Target, a DUF192 domain-containing protein from Bdellovibrionales: MKQMWNKTQNTVLVPHLEVATAFVDRGVGLLKRASLNEQEGLWINPCNSIHTFFMKFSIDCIFVTKDLVVDDLVENVAPWKVVFPRWRSRSVIELPSGSIRKSNVKKGDQLNVVS

Starting antibody Fv: VH: DVQLQESGPSLVKPSQTLSLTCSVTGDSIEFFAWSWIRKFPGNRLEYMGYVMSGGNTYYNPSLKSRISITRDTSKNQYYLDLNSVTTEDTATYYCANDEFDYWGQGTLVTVSA VL: DIVLTQSPATLSVTPGNSVSLSCRASQSVYKLLHWYQQKSHESPRLLIKYGSFLYSGIPSRFSGSGSGTDFTLSINSVETEDFGMYFCQQDNSLPVTFGGGTKLEIK

Predicted starting complex, target first:
Amino acid sequence: MKQMWNKTQNTVLVPHLEVATAFVDRGVGLLKRASLNEQEGLWINPCNSIHTFFMKFSIDCIFVTKDLVVDDLVENVAPWKVVFPRWRSRSVIELPSGSIRKSNVKKGDQLNVVS
Amino acid sequence: DVQLQESGPSLVKPSQTLSLTCSVTGDSIEFFAWSWIRKFPGNRLEYMGYVMSGGNTYYNPSLKSRISITRDTSKNQYYLDLNSVTTEDTATYYCANDEFDYWGQGTLVTVSA
Amino acid sequence: DIVLTQSPATLSVTPGNSVSLSCRASQSVYKLLHWYQQKSHESPRLLIKYGSFLYSGIPSRFSGSGSGTDFTLSINSVETEDFGMYFCQQDNSLPVTFGGGTKLEIK
């Protein structure tokens, strides 16, 4: 079981992290889900953009650099949207809506994947 | 192992277009951003812009009417065109990846009548 | 544009001594500030990422600190190969900007 750790804040960001390691242009990993519980998250790496077409729930998106530094934060992305990462972003962590606010993750935070 | 290498003319006349090529090995330019940066005499560095996935570009507003950055993913190369140059465009031109941890060797371009 | 002001412009040091180089941003860049060394006729060399993270292969005598607007690059026990130009760079906001540089030279 993998987790996403916020090393800067010394907290667990995503207790139950699913990883999609194939390059994903469309965000396919969440399309079949009716929901995402508070302990779950999907890290899509690499990722050059995401969309929520055909999704059934809203998500929060944390865009990170190659070194897992938080580069951008997009809260409450509704279904049927396209989100383009900032130019330095290399991957995205998709979380339940409200996760960014609840965790207080900040731009510039260093994240880490732990097993 | 990512390597970048600039190529192009070392001398350009005022009012002409400065055209440079960056050849990339060890990574694909199809994904993420690929940048041009220049260093003037006197050690001032200026970010010029990037091209990234889907062909999207960013240009420094100070250059926007004169600059074009394009790519050819089949050759794994990206290009800088800077129009209407003056002697103030004399600089060493670098290409670099998105994290700026890999840079080309740099090419000095002199703009002189 | 975010202005990065480096000080001092020139720093003379005897090898073996330690130095600190300053970079001040005109507005917060969080931790999105990076440090480079550039020697004559060479490309910039990344030293420190995100304020404080030592890049792979860089000697541990280099360190960085700071966040927001005030950043410091420290070199403990300067060696002769360390002389050259040092630049800070931010990518919090486009355009990317660089500091004016600090020249580290032998005293």

Binder residues carry the prefix H: (heavy) or L: (light), numbered sequentially along each chain; unprefixed residues are the target's. Structures and outcomes alike are computed, not measured in an assay.

The site is mostly loops, with some adjoining strands. Trp87 sits among side chains from both binder chains. Lys66, Asp67, Arg88, Arg90 and Lys107 supply charges, while Thr65, Val69 and Gln110 face the light chain.

## Mutant 1

H:p.Phe32Gln and L:p.Tyr50Ile come together. In CDR-H1, H:Phe32 rests against Pro46 and Arg90; in CDR-L2, L:Tyr50 hydrogen-bonds to Thr65 and covers Thr65, Asp67 and Val69. The pair presumably makes the binder far inferior to the starting design. No reliable placement emerges. Losing aromatic surface is a plausible cause, but neither replacement can be singled out.

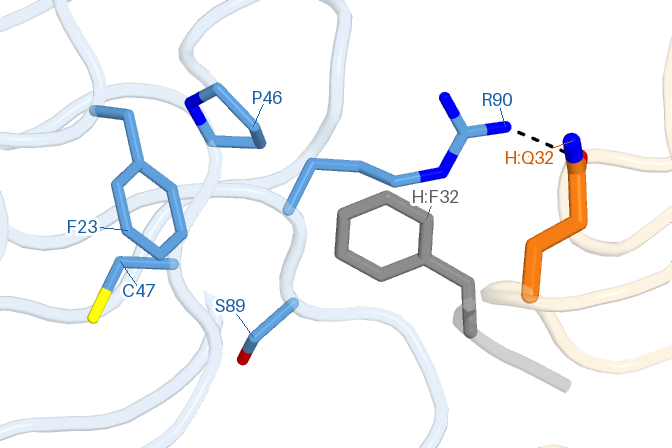
H:p.Phe32Gln near Pro46 and Arg90, with the old side chain gray, the new one orange and target residues blue. In every panel, a dashed line is a polar contact in that particular model; the description keeps to bonds found in a majority of the models.

## Mutant 2

L:p.Leu32Gly removes a CDR-L1 side chain touching Lys107, and L:p.Tyr50Arg replaces the ring over Thr65, Asp67 and Val69. Predicted verdict: a large loss. The complex cannot be modelled with confidence; together, the replacements probably strip away too much nonpolar packing.

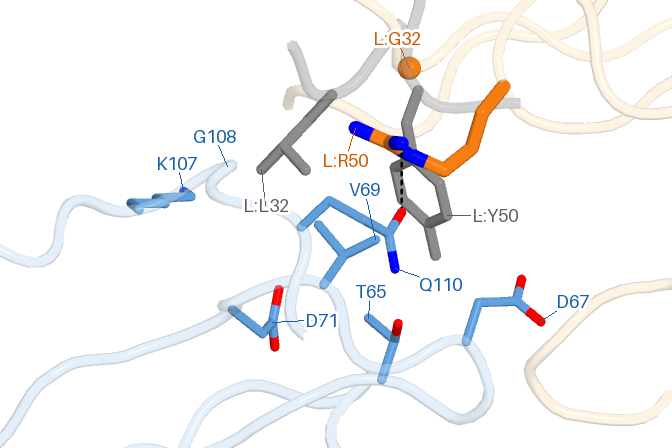
L:p.Leu32Gly and L:p.Tyr50Arg with Thr65, Asp67, Val69 and Lys107.

## Mutant 3

H:p.Glu99Gln neutralizes a CDR-H3 residue lying against Lys66 and near the like-charged Asp67. This binder is expected to bind about as tightly as the starting design. Glutamine keeps the Lys66 contact and hydrogen-bonds to the Arg88 backbone. Relief from repulsion by Asp67 may be offset by lost attraction to Lys66.

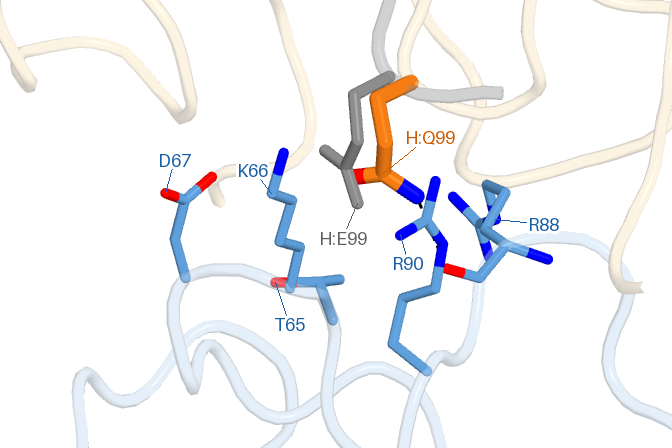
H:p.Glu99Gln among Lys66, Asp67 and Arg88.

## Mutant 4

H:p.Asp98Tyr replaces a CDR-H3 residue with a salt bridge to Arg90 and a backbone hydrogen bond to Arg88. The binder shows a large predicted loss in affinity. Its position on the target becomes uncertain, likely because a bulky, neutral ring cannot stand in for a compact countercharge.

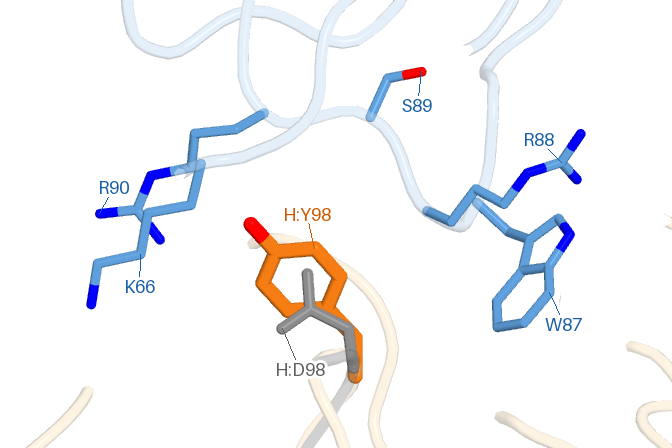
H:p.Asp98Tyr near Arg88 and Arg90.

## Mutant 5

H:p.Asp101Trp alters the CDR-H3 residue that forms a salt bridge with Lys66. It presumably leaves the binder far inferior to the starting design. No credible binding arrangement results; the lost charge, the indole's bulk or both could be responsible.

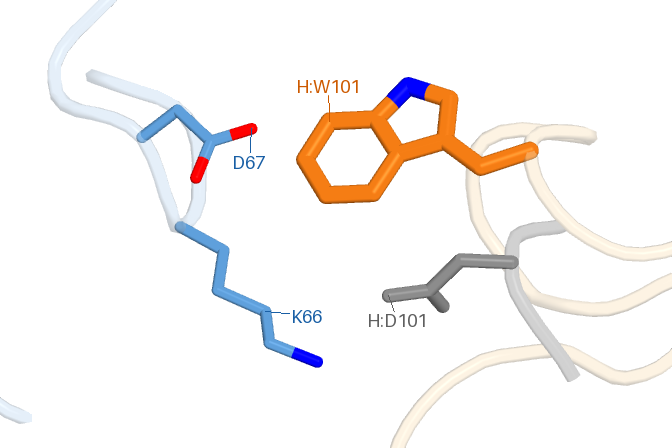
H:p.Asp101Trp beside Lys66 and Asp67.

## Mutant 6

H:p.Ser53Tyr enlarges a CDR-H2 residue touching Asn48. Computed verdict: neutral. Tyrosine also meets Asn48, while H:Phe31 loses Phe23 and H:Phe32 loses Pro46. There seems to be room for a ring, but little use for one.

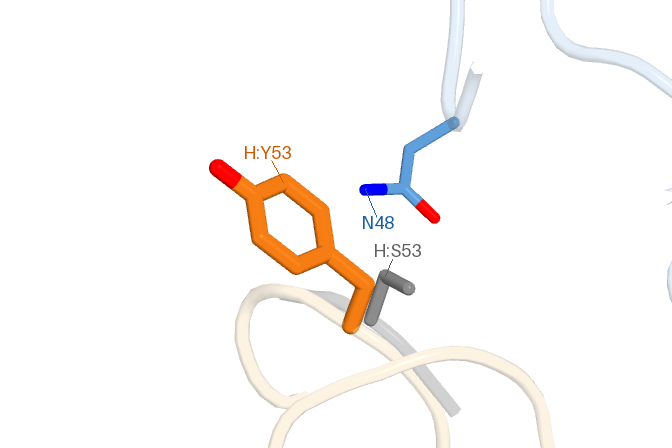
H:p.Ser53Tyr beside Asn48.

## Mutant 7

L:p.Tyr50Phe removes the hydroxyl from the residue that hydrogen-bonds to Thr65. This binder should bind about as tightly as the starting design, by prediction. The ring still covers Thr65 and Val69, although the hydrogen bond, the Asp67 contact and the H:Phe31 contact with Phe23 disappear. The ring apparently matters more than its hydroxyl.

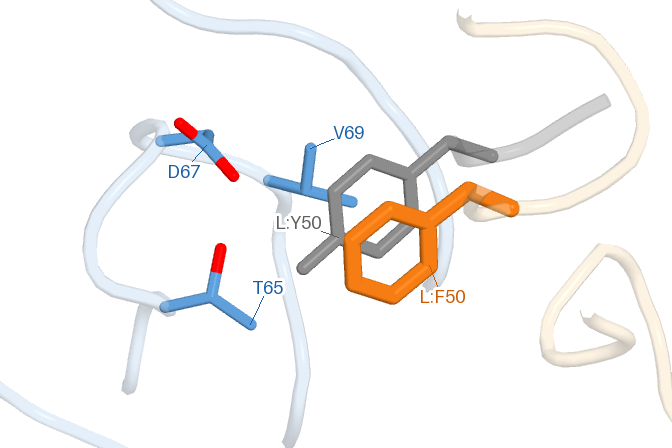
L:p.Tyr50Phe with Thr65, Asp67 and Val69.

## Mutant 8

H:p.Tyr50Phe makes the same change in CDR-H2, where tyrosine leans on Trp87. Modelled affinity stays about level. Phenylalanine retains that contact, suggesting another dispensable hydroxyl. Elsewhere, H:Phe31 parts from Phe23 and H:Phe32 from Pro46.

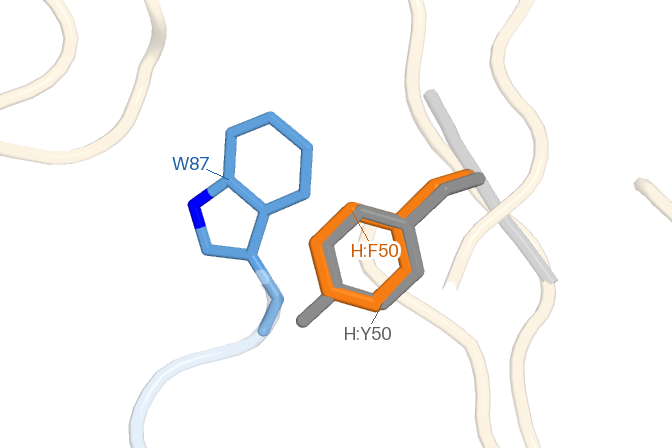
H:p.Tyr50Phe beside Trp87.

## Mutant 9

H:p.Ser53Asn and L:p.Leu32Phe change residues touching Asn48 and Lys107, respectively. The pair presumably makes the binder superior to the starting design, and both are carried forward.

H:Asn53 hydrogen-bonds to Asn48, and L:Phe32 spreads across Val69, Arg88, Lys107 and Gly108. H:Met52 reaches Pro85, and L:Tyr50 gains a hydrogen bond to Asp67. L:Asp91 shifts its backbone hydrogen bond from Arg86 to Arg88 but loses packing there, and H:Asp98 gives up its own bond to Arg88. The polar match and the broader packing could each help; their shares are unknown.

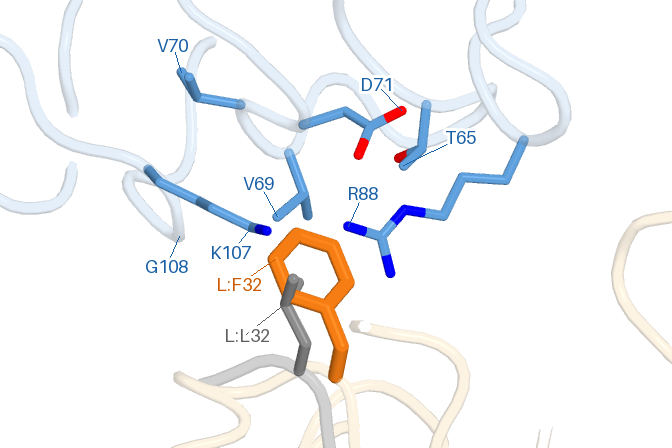
L:p.Leu32Phe among Val69, Arg88, Lys107 and Gly108.

## Mutant 10

H:p.Tyr50Lys puts a charge in place of the ring against Trp87. Predicted verdict: a large loss against the best design so far, mutant 9. No dependable complex is obtained. Since phenylalanine is tolerated, this position probably needs a flat, nonpolar face that lysine lacks.

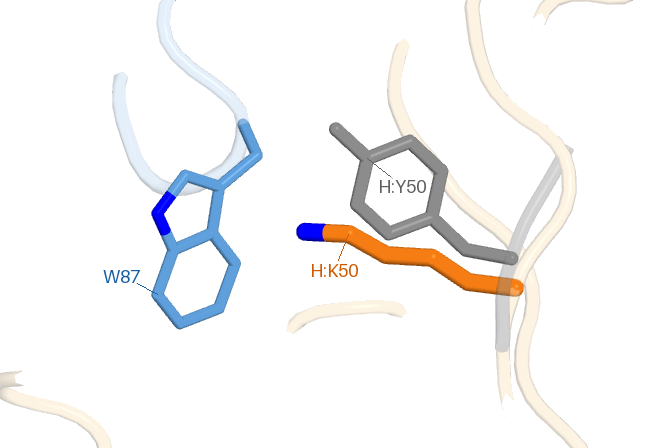
H:p.Tyr50Lys near Trp87.

## Mutant 11

L:p.Leu94Tyr enlarges a CDR-L3 residue that also touches Trp87. This binder is predicted to bind much less tightly than mutant 9. Tyrosine still meets Trp87, so the contacts do not explain the drop.

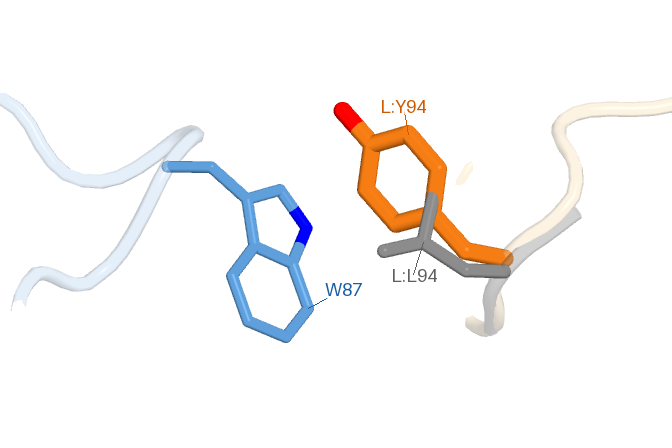
L:p.Leu94Tyr beside Trp87.

## Mutant 12

L:p.Leu94Phe swaps the same leucine against Trp87 for a ring without a hydroxyl. Expected affinity falls below that of mutant 9, though less than with tyrosine. Phenylalanine touches Trp87, but H:Phe100 no longer does. Both rings may crowd this spot, with tyrosine's hydroxyl adding a further cost.

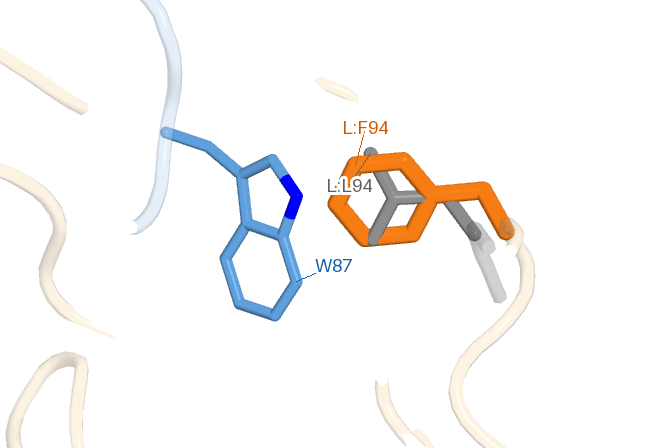
L:p.Leu94Phe beside Trp87.

## Mutant 13

H:p.Asn56Ile (CDR-H2) and L:p.Lys31Tyr (CDR-L1) replace residues that only graze Pro85 and Gly108, respectively. They presumably leave the binder on par with mutant 9, which stands. Both new side chains settle against those neighbours and H:Ala33 meets Trp87, but L:Tyr50 loses its hydrogen bond to Asp67. The changes may cancel out.

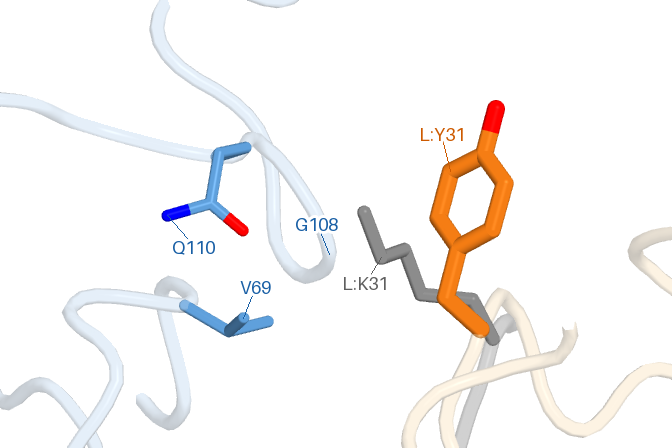
L:p.Lys31Tyr near Val69, Gly108 and Gln110.

## Mutant 14

L:p.Tyr30Leu shrinks a CDR-L1 residue lying along Lys107. Computed verdict: a gain, making this the best design so far. Leucine keeps the Lys107 contact, H:Ala33 meets Trp87, and L:Tyr50 stops packing against Thr65. An aliphatic side chain may suit the lysine's hydrocarbon stem, though the contacts give no clear explanation.

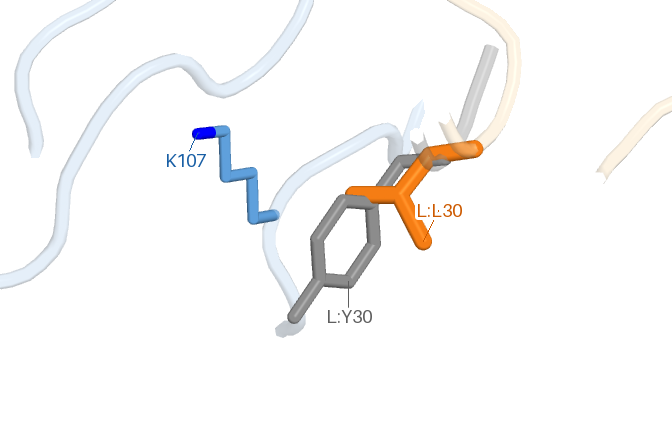
L:p.Tyr30Leu beside Lys107.

## Mutant 15

L:p.Lys49Ser shortens a framework residue that forms a salt bridge with Asp67. This binder is expected to bind less tightly than mutant 14. Serine hardly reaches Asp67, and L:Tyr50 loses its hydrogen bonds to Thr65 and Asp67. Renewed packing of L:Tyr50 against Thr65 and H:Glu99 against Lys66 apparently cannot make up for the missing charge pair.

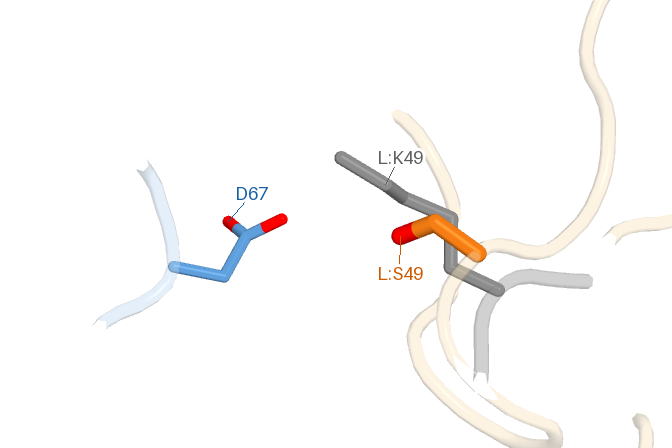
L:p.Lys49Ser near Asp67.

## Mutant 16

L:p.Lys31Asn replaces a lysine that, in mutant 14, rests on Val69. Predicted affinity is about unchanged, so the lysine stays. Asparagine touches Gly108 and hydrogen-bonds to its backbone but leaves Val69, seemingly an even trade.

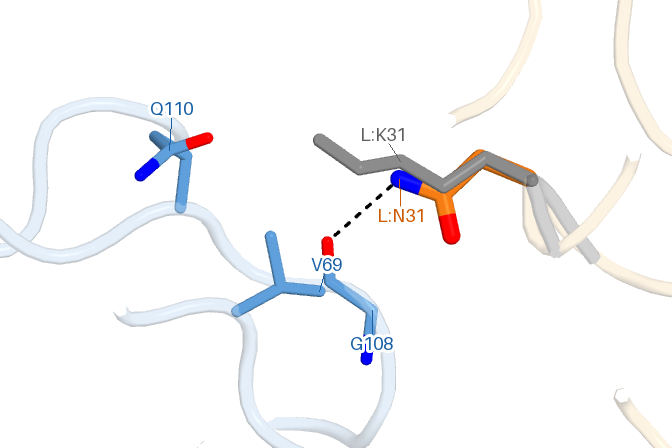
L:p.Lys31Asn with Val69, Gly108 and Gln110.

## Mutant 17

L:p.Lys31Arg exchanges that lysine on Val69 for another long, basic residue. It presumably makes the binder superior to mutant 14, and it is kept. Arginine lies against Val69 and Gly108 and hydrogen-bonds to both the Gly108 backbone and Gln110. Its length and multiple donors likely combine what lysine and asparagine offer separately.

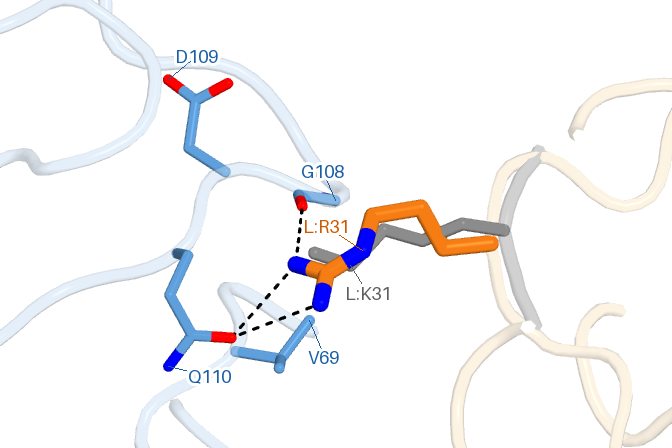
L:p.Lys31Arg among Val69, Gly108, Asp109 and Gln110.

## The final design

The best overall is mutant 17, carrying H:p.Ser53Asn, L:p.Tyr30Leu, L:p.Lys31Arg and L:p.Leu32Phe. Its interface is modelled with confidence, and its predicted binding is far better than that of the starting design.

Final sequences: VH: DVQLQESGPSLVKPSQTLSLTCSVTGDSIEFFAWSWIRKFPGNRLEYMGYVMNGGNTYYNPSLKSRISITRDTSKNQYYLDLNSVTTEDTATYYCANDEFDYWGQGTLVTVSA VL: DIVLTQSPATLSVTPGNSVSLSCRASQSVLRFLHWYQQKSHESPRLLIKYGSFLYSGIPSRFSGSGSGTDFTLSINSVETEDFGMYFCQQDNSLPVTFGGGTKLEIK

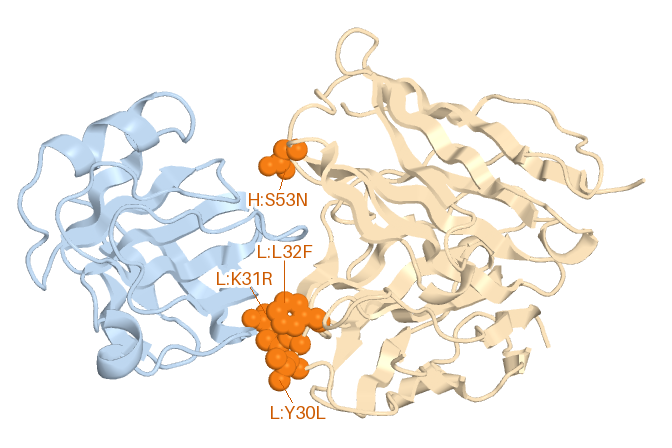
The whole final complex, with the target pale blue, the binder pale orange and side chains that differ from the start as orange spheres.

## What this target wants

The predictions favor a snug, nonpolar surround for Trp87: an aromatic ring at H:50 and leucine at L:94, alongside H:Ala33, H:Met52, H:Phe100 and L:Val96. They also favor countercharges, with H:Asp98 facing Arg90 and L:Lys49 facing Asp67; the untested L:Asp91 pairs with Arg88. H:Asp101 is worth keeping over tryptophan, although its salt bridge is absent from the final model.

Around Val69, Lys107, Gly108 and Gln110, the preferred CDR-L1 has leucine at L:30, a long hydrogen-bond donor, arginine, at L:31, and phenylalanine at L:32. That phenylalanine is tested only together with H:Asn53, the polar partner for Asn48. Rings at L:50 and H:32 look worth retaining, though their removal is tested only in double mutants.

The predictions argue against lysine at H:50, aromatics at L:94 or in place of the CDR-H3 aspartates, and shortening L:Lys49 to serine. Extra contact alone does not guarantee a predicted gain.